# Redesigning a helical minibinder against RelE/StbE: a mutant-by-mutant walkthrough

The target is the mRNA interferase RelE/StbE from Halanaerobiales, possibly one domain of the full protein.

Target sequence: MKLKFHPEVKNDIDNLDGSVKPRLKSTLNKIKRSPELGKPLGNKSGIDLSGCLKIYFYRKKYRVVYQIMNEEEVMVWSVGKREDQVVYISAYKRILEKGR

Starting minibinder sequence: GFEGFRDRVYEVPDESLAAFREAVGKGDEEELEARIDGGLAELERIEKGLSKEDQVKAEDYFEMLDDIYNAVGPEAALAVYEERKAELEKKYQ

Predicted complex (target, then binder):
């Protein structure tokens, strides 16, 4: 699978501590090889991420939100800390921007 | 790669996972997640007290826990956490 990234994911990555970035790289490689291993997301409280997947990394403290777009491509929508809904809100907004 | 990831997800047989889920799985999903978070925090506390050599080994173990949680589920991760905690308590009595 080929990974594609929403442009704002660069800022998500740049905001990570240096110790987290190597673990993110390892996690992205796992997604590229086996994207189906992520946990499905859904619609919660009006934040509809149905069709997206999540994967935790760095001692379950961070998440990648991504989507299998077709048989060849995976879109990474957001990366962030496992705090409340920040990573999910970012993914949702970015998906809405791409959707129109 | 994927072979390495699969190897680390490795060693929880389907029968054992089903039995573990039965023993745990009538509980609240949020309670199970809280137990995992508490277990991770405890392992982190123990890790800070280890030698630098053992801290390097602990890092691989935390990545394995993430891999098991992501690929198999929270019940499998909790089982591996309890095994790791017991191992460390035995080694560093």
């Amino acid at each position: 699978m080929k990974l594609k990234f929403h442009p704002e994911v660069k800022n998500d990555i740049d905001n990570l501590d240096g110790s987290v970035k190597p673990r993110l790289k390892s996690t992205l490689n796992k997604i590229k090889r086996s994207p189906e291993l992520g946990k499905p997301l859904g619609n919660k409280s009006g934040i509809d991420l149905s069709g997206c997947l999540k994967i935790y990394f760095y001692r379950k403290k961070y998440r990648v939100v991504y989507q299998i777009m077709n048989e060849e491509e995976v879109m990474v929508w957001s990366v962030g800390k496992r705090e409340d809904q920040v990573v999910y809100i970012s993914a949702y907004k970015r998906i809405l921007e791409k959707g129109r | 790669g994927f072979e390495g990831f699969r190897d680390r997800v490795y060693e929880v047989p389907d029968e054992s996972l089903a039995a573990f889920r039965e023993a745990v799985g009538k509980g609240d999903e949020e309670e199970l997640e809280a137990r995992i978070d508490g277990g991770l925090a405890e392992l982190e506390r123990i890790e800070k007290g280890l030698s630098k050599e053992d801290q390097v080994k602990a890092e691989d173990y935390f990545e394995m826990l993430d891999d098991i949680y992501n690929a198999v589920g929270p019940e499998a991760a909790l089982a591996v956490y309890e095994e790791r905690k017991a191992e460390l308590e035995k080694k560093y009595q």

The structures here are computed models, and whether each change raised, lowered or preserved binding was likewise judged by computation, not measured.

## Helix 3 and the loop after it

The first mutant, with lysine in place of Tyr69, was likely to bind the target far less avidly than the parent, which at this point was the starting design. Tyr69 sits on the binder's helix 3, where its ring lay against the target's Tyr56 and Lys60. With lysine there, the model no longer settled on a dependable placement for the residue, so there are no new contacts to read. A plausible reason is that lysine gives up the aromatic ring and adds a positive charge next to the target's own Lys60. The parent stayed as it was.

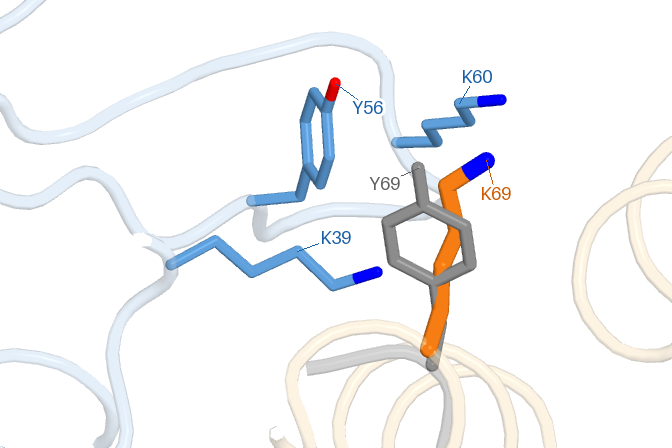
Close-up of lysine in place of the binder's Tyr69, with the old side chain in gray, the new one in orange and the target's Lys39, Tyr56 and Lys60 in blue. These views use one predicted model apiece and draw its polar contacts as dashes; the discussion ignores those that don't recur across predictions.

The verdict on threonine in place of Val72 was improved binding, as far as the prediction goes. This residue is in the loop after helix 3. Valine had no lasting contact with the target, while threonine just grazed the target's Lys39. The binder also shifted in its predicted position, and its Tyr69 lost its contact with the target's Tyr56. So small a new contact doesn't really explain the gain. The threonine mutant became the new parent.

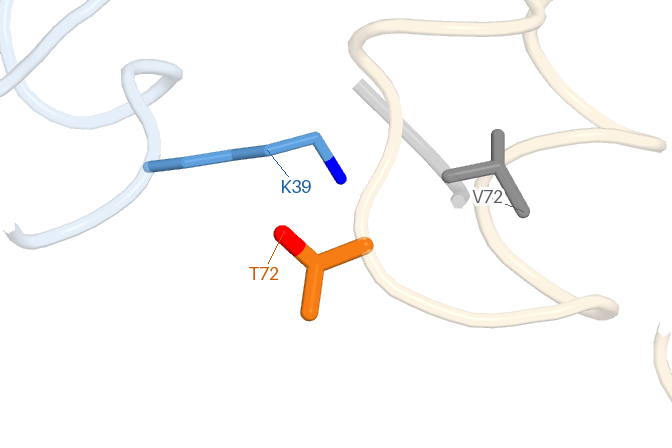
Close-up of threonine in place of the binder's Val72, with the target's Lys39.

## Helix 2 opposite Lys60 and Arg82, and the loop again

Glutamine in place of Glu33 may have rendered the binder about as potent as the parent at binding the target, by the model's estimate. Glu33 is on the binder's helix 2, and in the parent it formed salt bridges with the target's Lys60 and Arg82. Glutamine kept only a hydrogen bond to Lys60. It is close to glutamate in size and still polar, which may be why losing the charge cost so little. With no clear gain, the parent was kept.

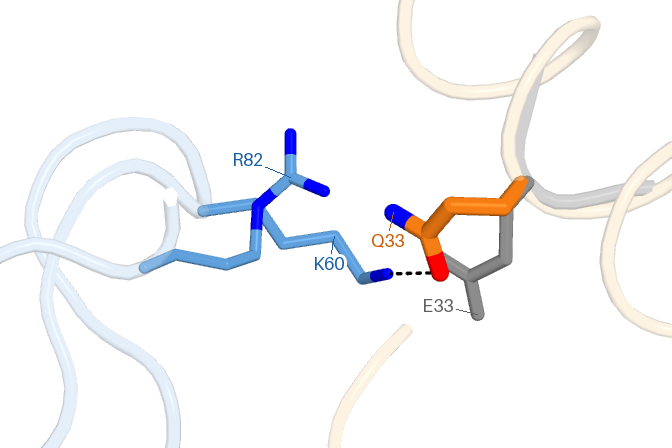
Close-up of glutamine in place of the binder's Glu33, with the target's Lys60 and Arg82.

Judged against the parent, glutamate in place of Thr72 was predicted to confer diminished binding to the target. This is the same loop position as before. A negative charge near the target's Lys39 sounds attractive on paper, but the modelled glutamate made no lasting contact, and threonine's light touch on Lys39 was gone. Elsewhere, the binder's Asp67 came to rest against the target's Lys30, and its Tyr69 regained Tyr56. Those gains run against the result, so the contacts don't account for it. Threonine stayed in the parent.

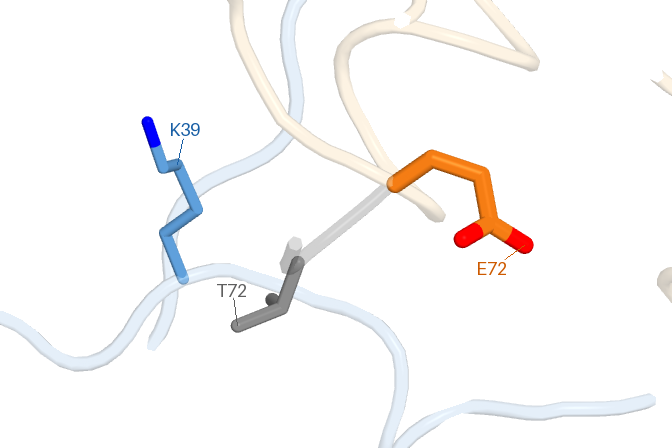
Close-up of glutamate in place of the binder's Thr72, with the target's Lys39.

The next mutant carried three replacements on helix 2: methionine in place of Ile36, glutamate in place of Asp37 and isoleucine in place of Glu47. It probably bound less strongly than the parent, according to the prediction. Ile36 had rested against the target's Lys60, and methionine held no stable contact. At position 37, the salt bridge with the target's Arg82 survived and one with Lys60 was added. At position 47, a salt bridge with the target's Arg59 gave way to a faint touch from isoleucine. Lost contacts at 36 and 47 may have outweighed the gain at 37, but the three changes can't be separated here. The parent was unchanged.

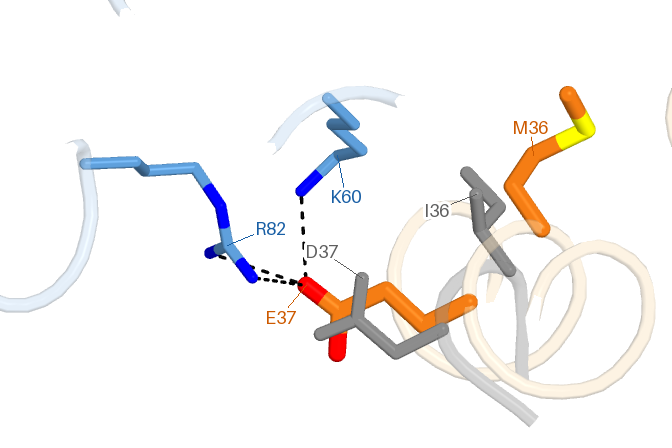
Close-up of glutamate in place of the binder's Asp37 and methionine in place of its Ile36, with the target's Lys60 and Arg82.

## The Arg23 and Arg59 side, and helix 1

Serine in place of Glu59 likely made the binder a much looser one than the parent, in the model's view. Glu59, on the binder's helix 3, formed salt bridges with the target's Arg23 and Arg59, and its backbone also made a hydrogen bond to Arg23. With serine, the predicted placement was too uncertain to read contacts from. Serine is short and uncharged, so it can't form salt bridges with two arginines, and that probably accounts for much of the loss. Glu59 stayed in the parent.

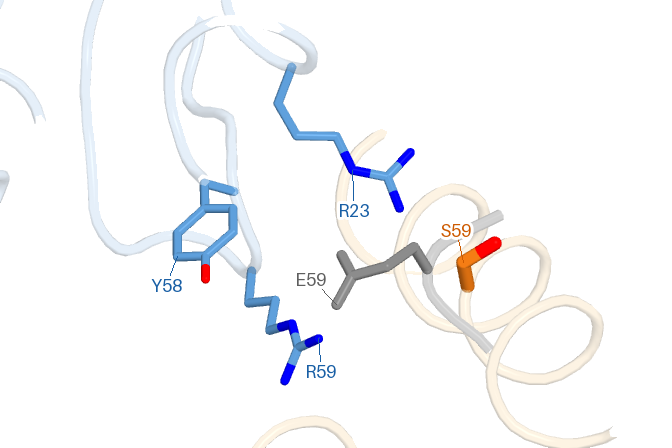
Close-up of serine in place of the binder's Glu59, with the target's Arg23, Tyr58 and Arg59.

The mutant with valine in place of Pro13 was likely to bind the target more avidly than the parent, again as a prediction. Position 13 is on the binder's helix 1, and neither proline nor valine had a lasting contact with the target. The contacts therefore offer no explanation, and any benefit would have to be indirect. This mutant became the new parent, now carrying both Thr72 and Val13.

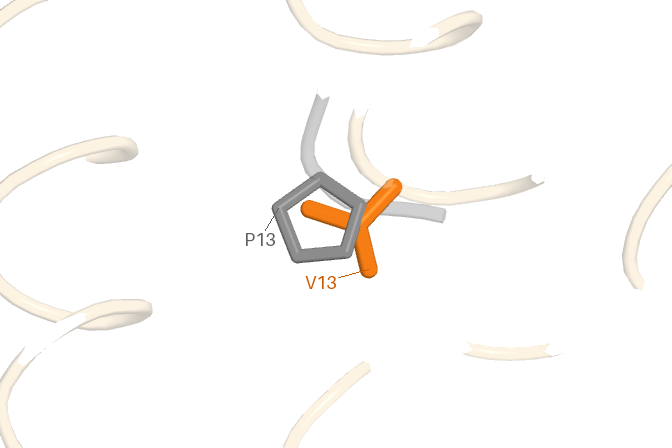
Close-up of valine in place of the binder's Pro13, with no target residue close enough to be drawn.

## Helix 2 again, and the start of helix 4

The verdict on arginine in place of Glu33 was strongly reduced binding, by prediction. The parent's Glu33 made salt bridges with the target's Lys60 and Arg82. Arginine instead put a positive charge close to the target's positive Arg82. The binder's Asp37 picked up a salt bridge with Lys60, and its Tyr69 regained Tyr56, but neither appeared to compensate. Like charges repelling is the likely reason, and it fits with the neutral glutamine having been tolerated at this position. The parent kept Glu33.

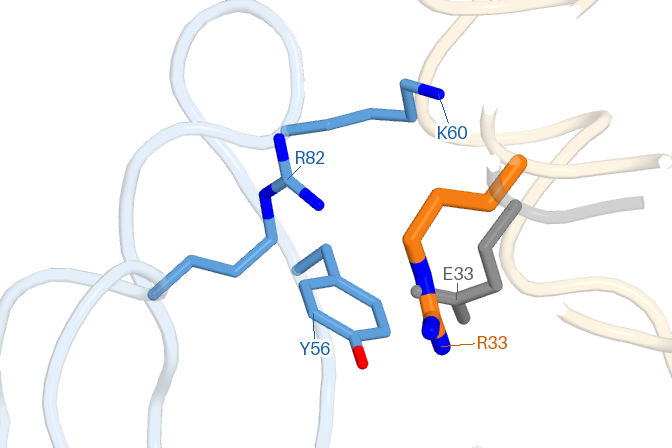
Close-up of arginine in place of the binder's Glu33, with the target's Tyr56, Lys60 and Arg82.

Glutamine in place of Ala76 may have rendered the binder no more and no less potent than the parent at binding the target, so far as the model can tell. Alanine, on the binder's helix 4, had no lasting contact with the target. Glutamine reached only far enough to skim the target's Leu37. A contact that slight would not be expected to change much. The parent was retained.

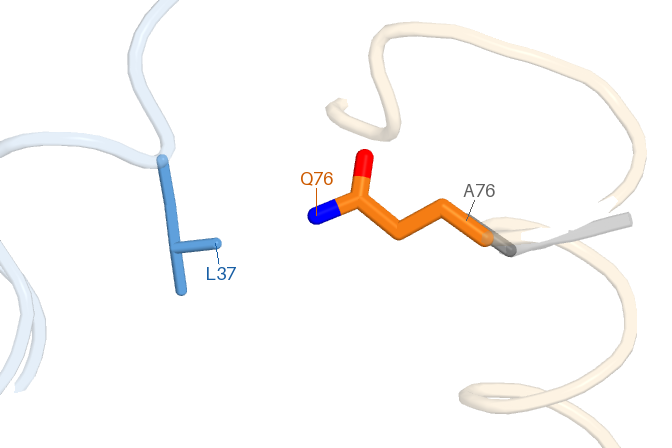
Close-up of glutamine in place of the binder's Ala76, with the target's Leu37.

Judged against the parent, isoleucine in place of Arg35 was predicted to confer no real change in binding to the target. Although position 35 is on helix 2, neither side chain had a lasting contact with the target. Swapping a charged residue for a greasy one therefore left the interface essentially alone, which fits the flat result. The parent didn't change.

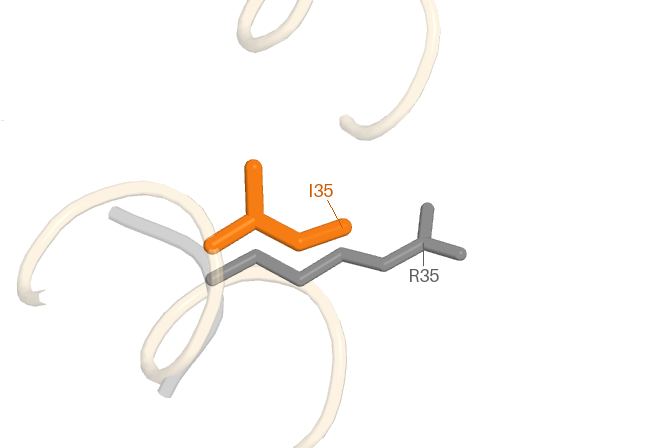
Close-up of isoleucine in place of the binder's Arg35, with no target residue close enough to be drawn.

## The acidic residues of helices 2 and 3

The mutant with glycine in place of Asp37, threonine in place of Asp66 and methionine in place of Asp67 probably bound far less strongly than the parent, on the computed ranking. In the parent, Asp37 formed a salt bridge with the target's Arg82, and Asp67 formed one with Lys30. Asp66 lay against the target's Phe57 and Arg59, and its side chain hydrogen-bonded to the backbone of Tyr58, Arg59 and Lys60. None of the three new residues had a reliable predicted placement. Removing three negative charges facing a basic surface is a likely cause, though the share of each can't be told. The parent kept all three aspartates.

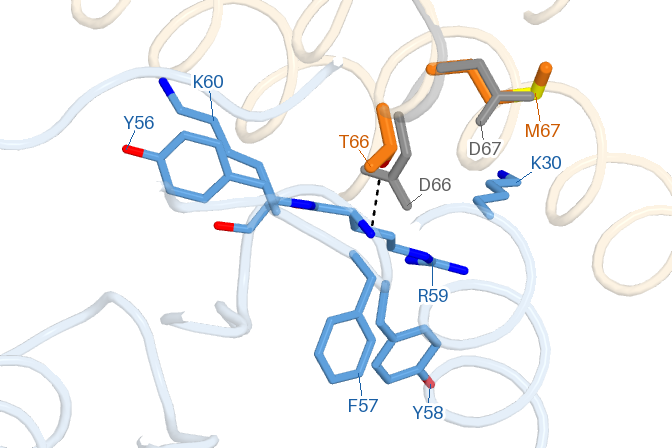
Close-up of threonine in place of the binder's Asp66 and methionine in place of its Asp67, with the target's Lys30, Tyr56, Phe57, Tyr58, Arg59 and Lys60.

Methionine in place of Glu33, glutamate in place of Asp37 and aspartate in place of Glu63, made together, likely gave a far looser binder than the parent, in the prediction. Met33 only skimmed the target's Tyr56 and Lys60, where glutamate had held salt bridges with Lys60 and Arg82. Glu37 kept the salt bridge with Arg82 and gained contact and a salt bridge with Lys60. On helix 3, Asp63 kept its predecessor's salt bridge with the target's Lys30 but lost the hydrogen bond to Ser26 and the contact with Arg23. The binder's Ile36 also came away from Lys60. Losing the charge at 33 and shortening the side chain at 63 may both have hurt, but this mutant can't say which mattered more. It was not carried forward.

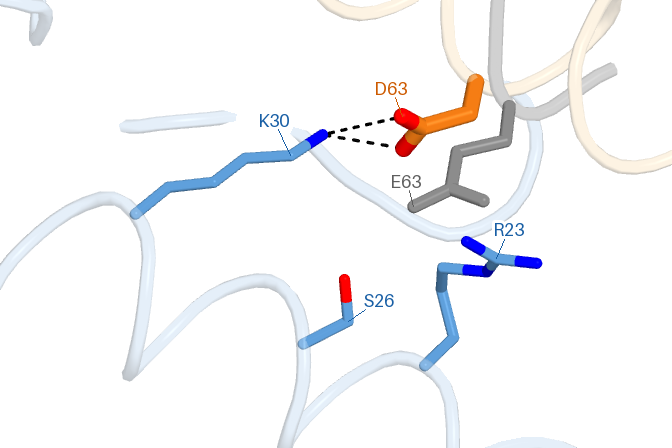
Close-up of aspartate in place of the binder's Glu63, with the target's Arg23, Ser26 and Lys30.

The mutant with alanine in place of Glu47 was likely to bind the target about as well as the parent, by prediction. Alanine gave up the salt bridge that Glu47, on helix 2, had made with the target's Arg59, and the binder's Asp66 also lost its contact with that arginine. The parent's Glu44 and Glu59 also paired with Arg59, so this one salt bridge may have been largely redundant. The parent kept its glutamate.

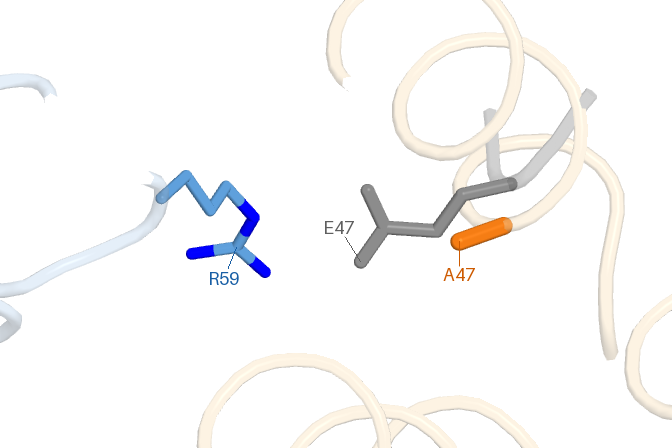
Close-up of alanine in place of the binder's Glu47, with the target's Arg59.

The verdict on aspartate in place of Glu59, asparagine in place of Phe62 and isoleucine in place of Asn70, all on helix 3, was reduced binding, again as modelled. Asp59 kept the salt bridge with the target's Arg23 but lost the one with Arg59. Asn62 still touched Arg59, and also gained contact with Tyr58 and a hydrogen bond to Arg59. Ile70 lay against the target's Leu37 and Ile55, but lost the hydrogen bond Asn70 had made to the backbone of Tyr56, which a hydrocarbon side chain can't replace. Losses at 59 and 70 could explain the drop, though the edits were not separated. The parent stood.

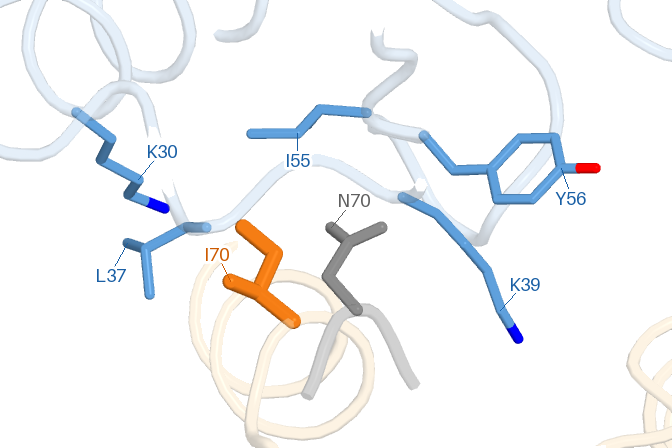
Close-up of isoleucine in place of the binder's Asn70, with the target's Lys30, Leu37, Lys39, Ile55 and Tyr56.

## Helix 2 at Lys60, with helix 4

Glutamine in place of Ile36, glutamine in place of Ala76 and isoleucine in place of Val80 may together have rendered the binder more potent than the parent at binding the target, by the model's reckoning. Gln36 swapped isoleucine's contact with the target's Lys60 for a hydrogen bond to it. Gln76 again only skimmed Leu37, and position 80, on helix 4, had no lasting contact before or after. The binder's Glu33 also gained a hydrogen bond to Tyr56, and its Asp37 a salt bridge with Lys60. A polar side chain beside a charged lysine is a reasonable explanation, but it remains a guess: glutamine at 76 had made no difference alone, while 36 and 80 were never tried alone. This mutant became the new parent.

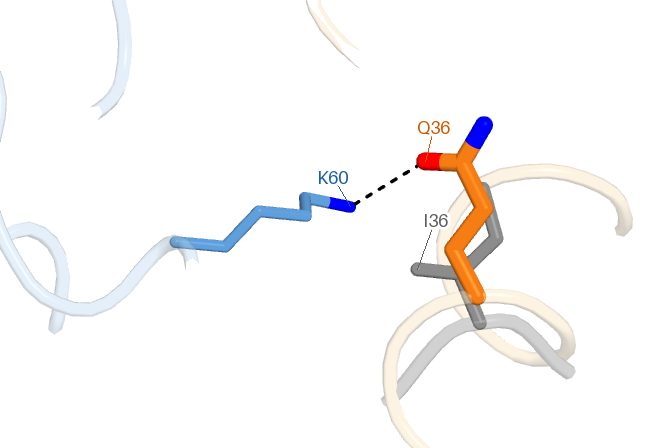
Close-up of glutamine in place of the binder's Ile36, with the target's Lys60.

## Back to the arginine side

Judged against the parent, glutamine in place of Leu40, lysine in place of Glu47 and phenylalanine in place of Glu59 were together predicted to confer greatly diminished binding to the target. Leu40 had rested against the target's Lys60, while Gln40 only brushed Arg59. Lys47 put a positive charge near Arg59, where there had been a salt bridge. Phe59 grazed Arg23 and Arg59 but could not form the salt bridges glutamate had made with both. The binder's Glu44 also lost its salt bridge with Lys61. Replacing two negative charges near arginines, one of them with a positive charge, probably did much of the harm, though no single change can be blamed. The parent stayed in place.

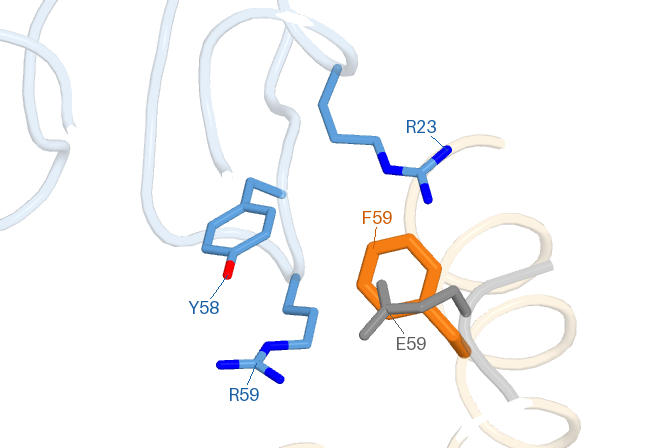
Close-up of phenylalanine in place of the binder's Glu59, with the target's Arg23, Tyr58 and Arg59.

## The final design

The best design overall was therefore the parent carrying Val13, Gln36, Thr72, Gln76 and Ile80. It was predicted to bind far better than the starting design.

Final minibinder sequence: GFEGFRDRVYEVVDESLAAFREAVGKGDEEELEARQDGGLAELERIEKGLSKEDQVKAEDYFEMLDDIYNATGPEQALAIYEERKAELEKKYQ

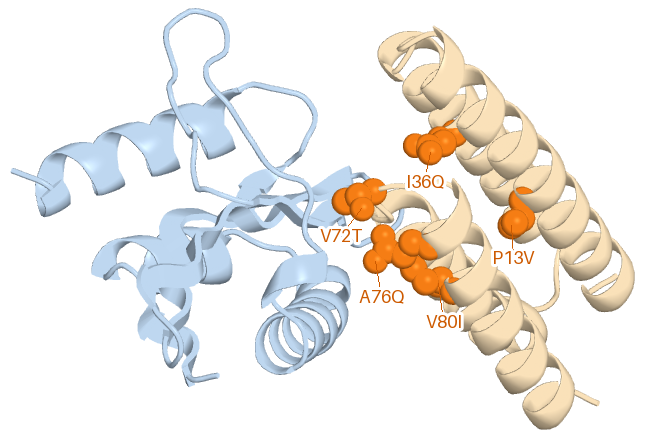
The whole final complex, with the target in pale blue, the binder in pale orange and the side chains that differ from the start as orange spheres.

## What this target wants from a binder

The target's face is strongly basic, with Arg23, Lys30, Lys60, Lys61, Arg59 and Arg82 all in play, and the predictions favor a binder that meets it with well-placed acidic side chains. Glu59 has the clearest support: serine alone was predicted to be very costly, and aspartate and phenylalanine appeared only in mutants that lost ground. At position 33, glutamate and glutamine looked interchangeable, while arginine was strongly disfavored. Asp37, Asp66 and Asp67 seem worth keeping, but they were only ever changed alongside other residues. The same caution applies to Glu63. Glu44 pairs with Arg59 and Lys61 in the final model and was never tested.

Not every salt bridge earned its place. Alanine did as well as glutamate at position 47, although lysine and isoleucine there appeared only in weaker combinations.

Acid alone isn't enough. Position 69 favors an aromatic tyrosine over lysine. Leu40, Phe62 and Asn70 add contacts that look useful, with Asn70 also hydrogen-bonding to the target's backbone, but the evidence for each comes from combined changes. Position 36 may suit a polar glutamine beside Lys60, and position 72 favored threonine over both valine and glutamate, for reasons the contacts leave open.

Away from the interface, valine was favored over proline at 13, while positions 35 and 76 tolerated the single changes tried. Above all, the predictions advise against placing positive charges opposite the target's arginines and lysines, and against trading away several acidic residues at once.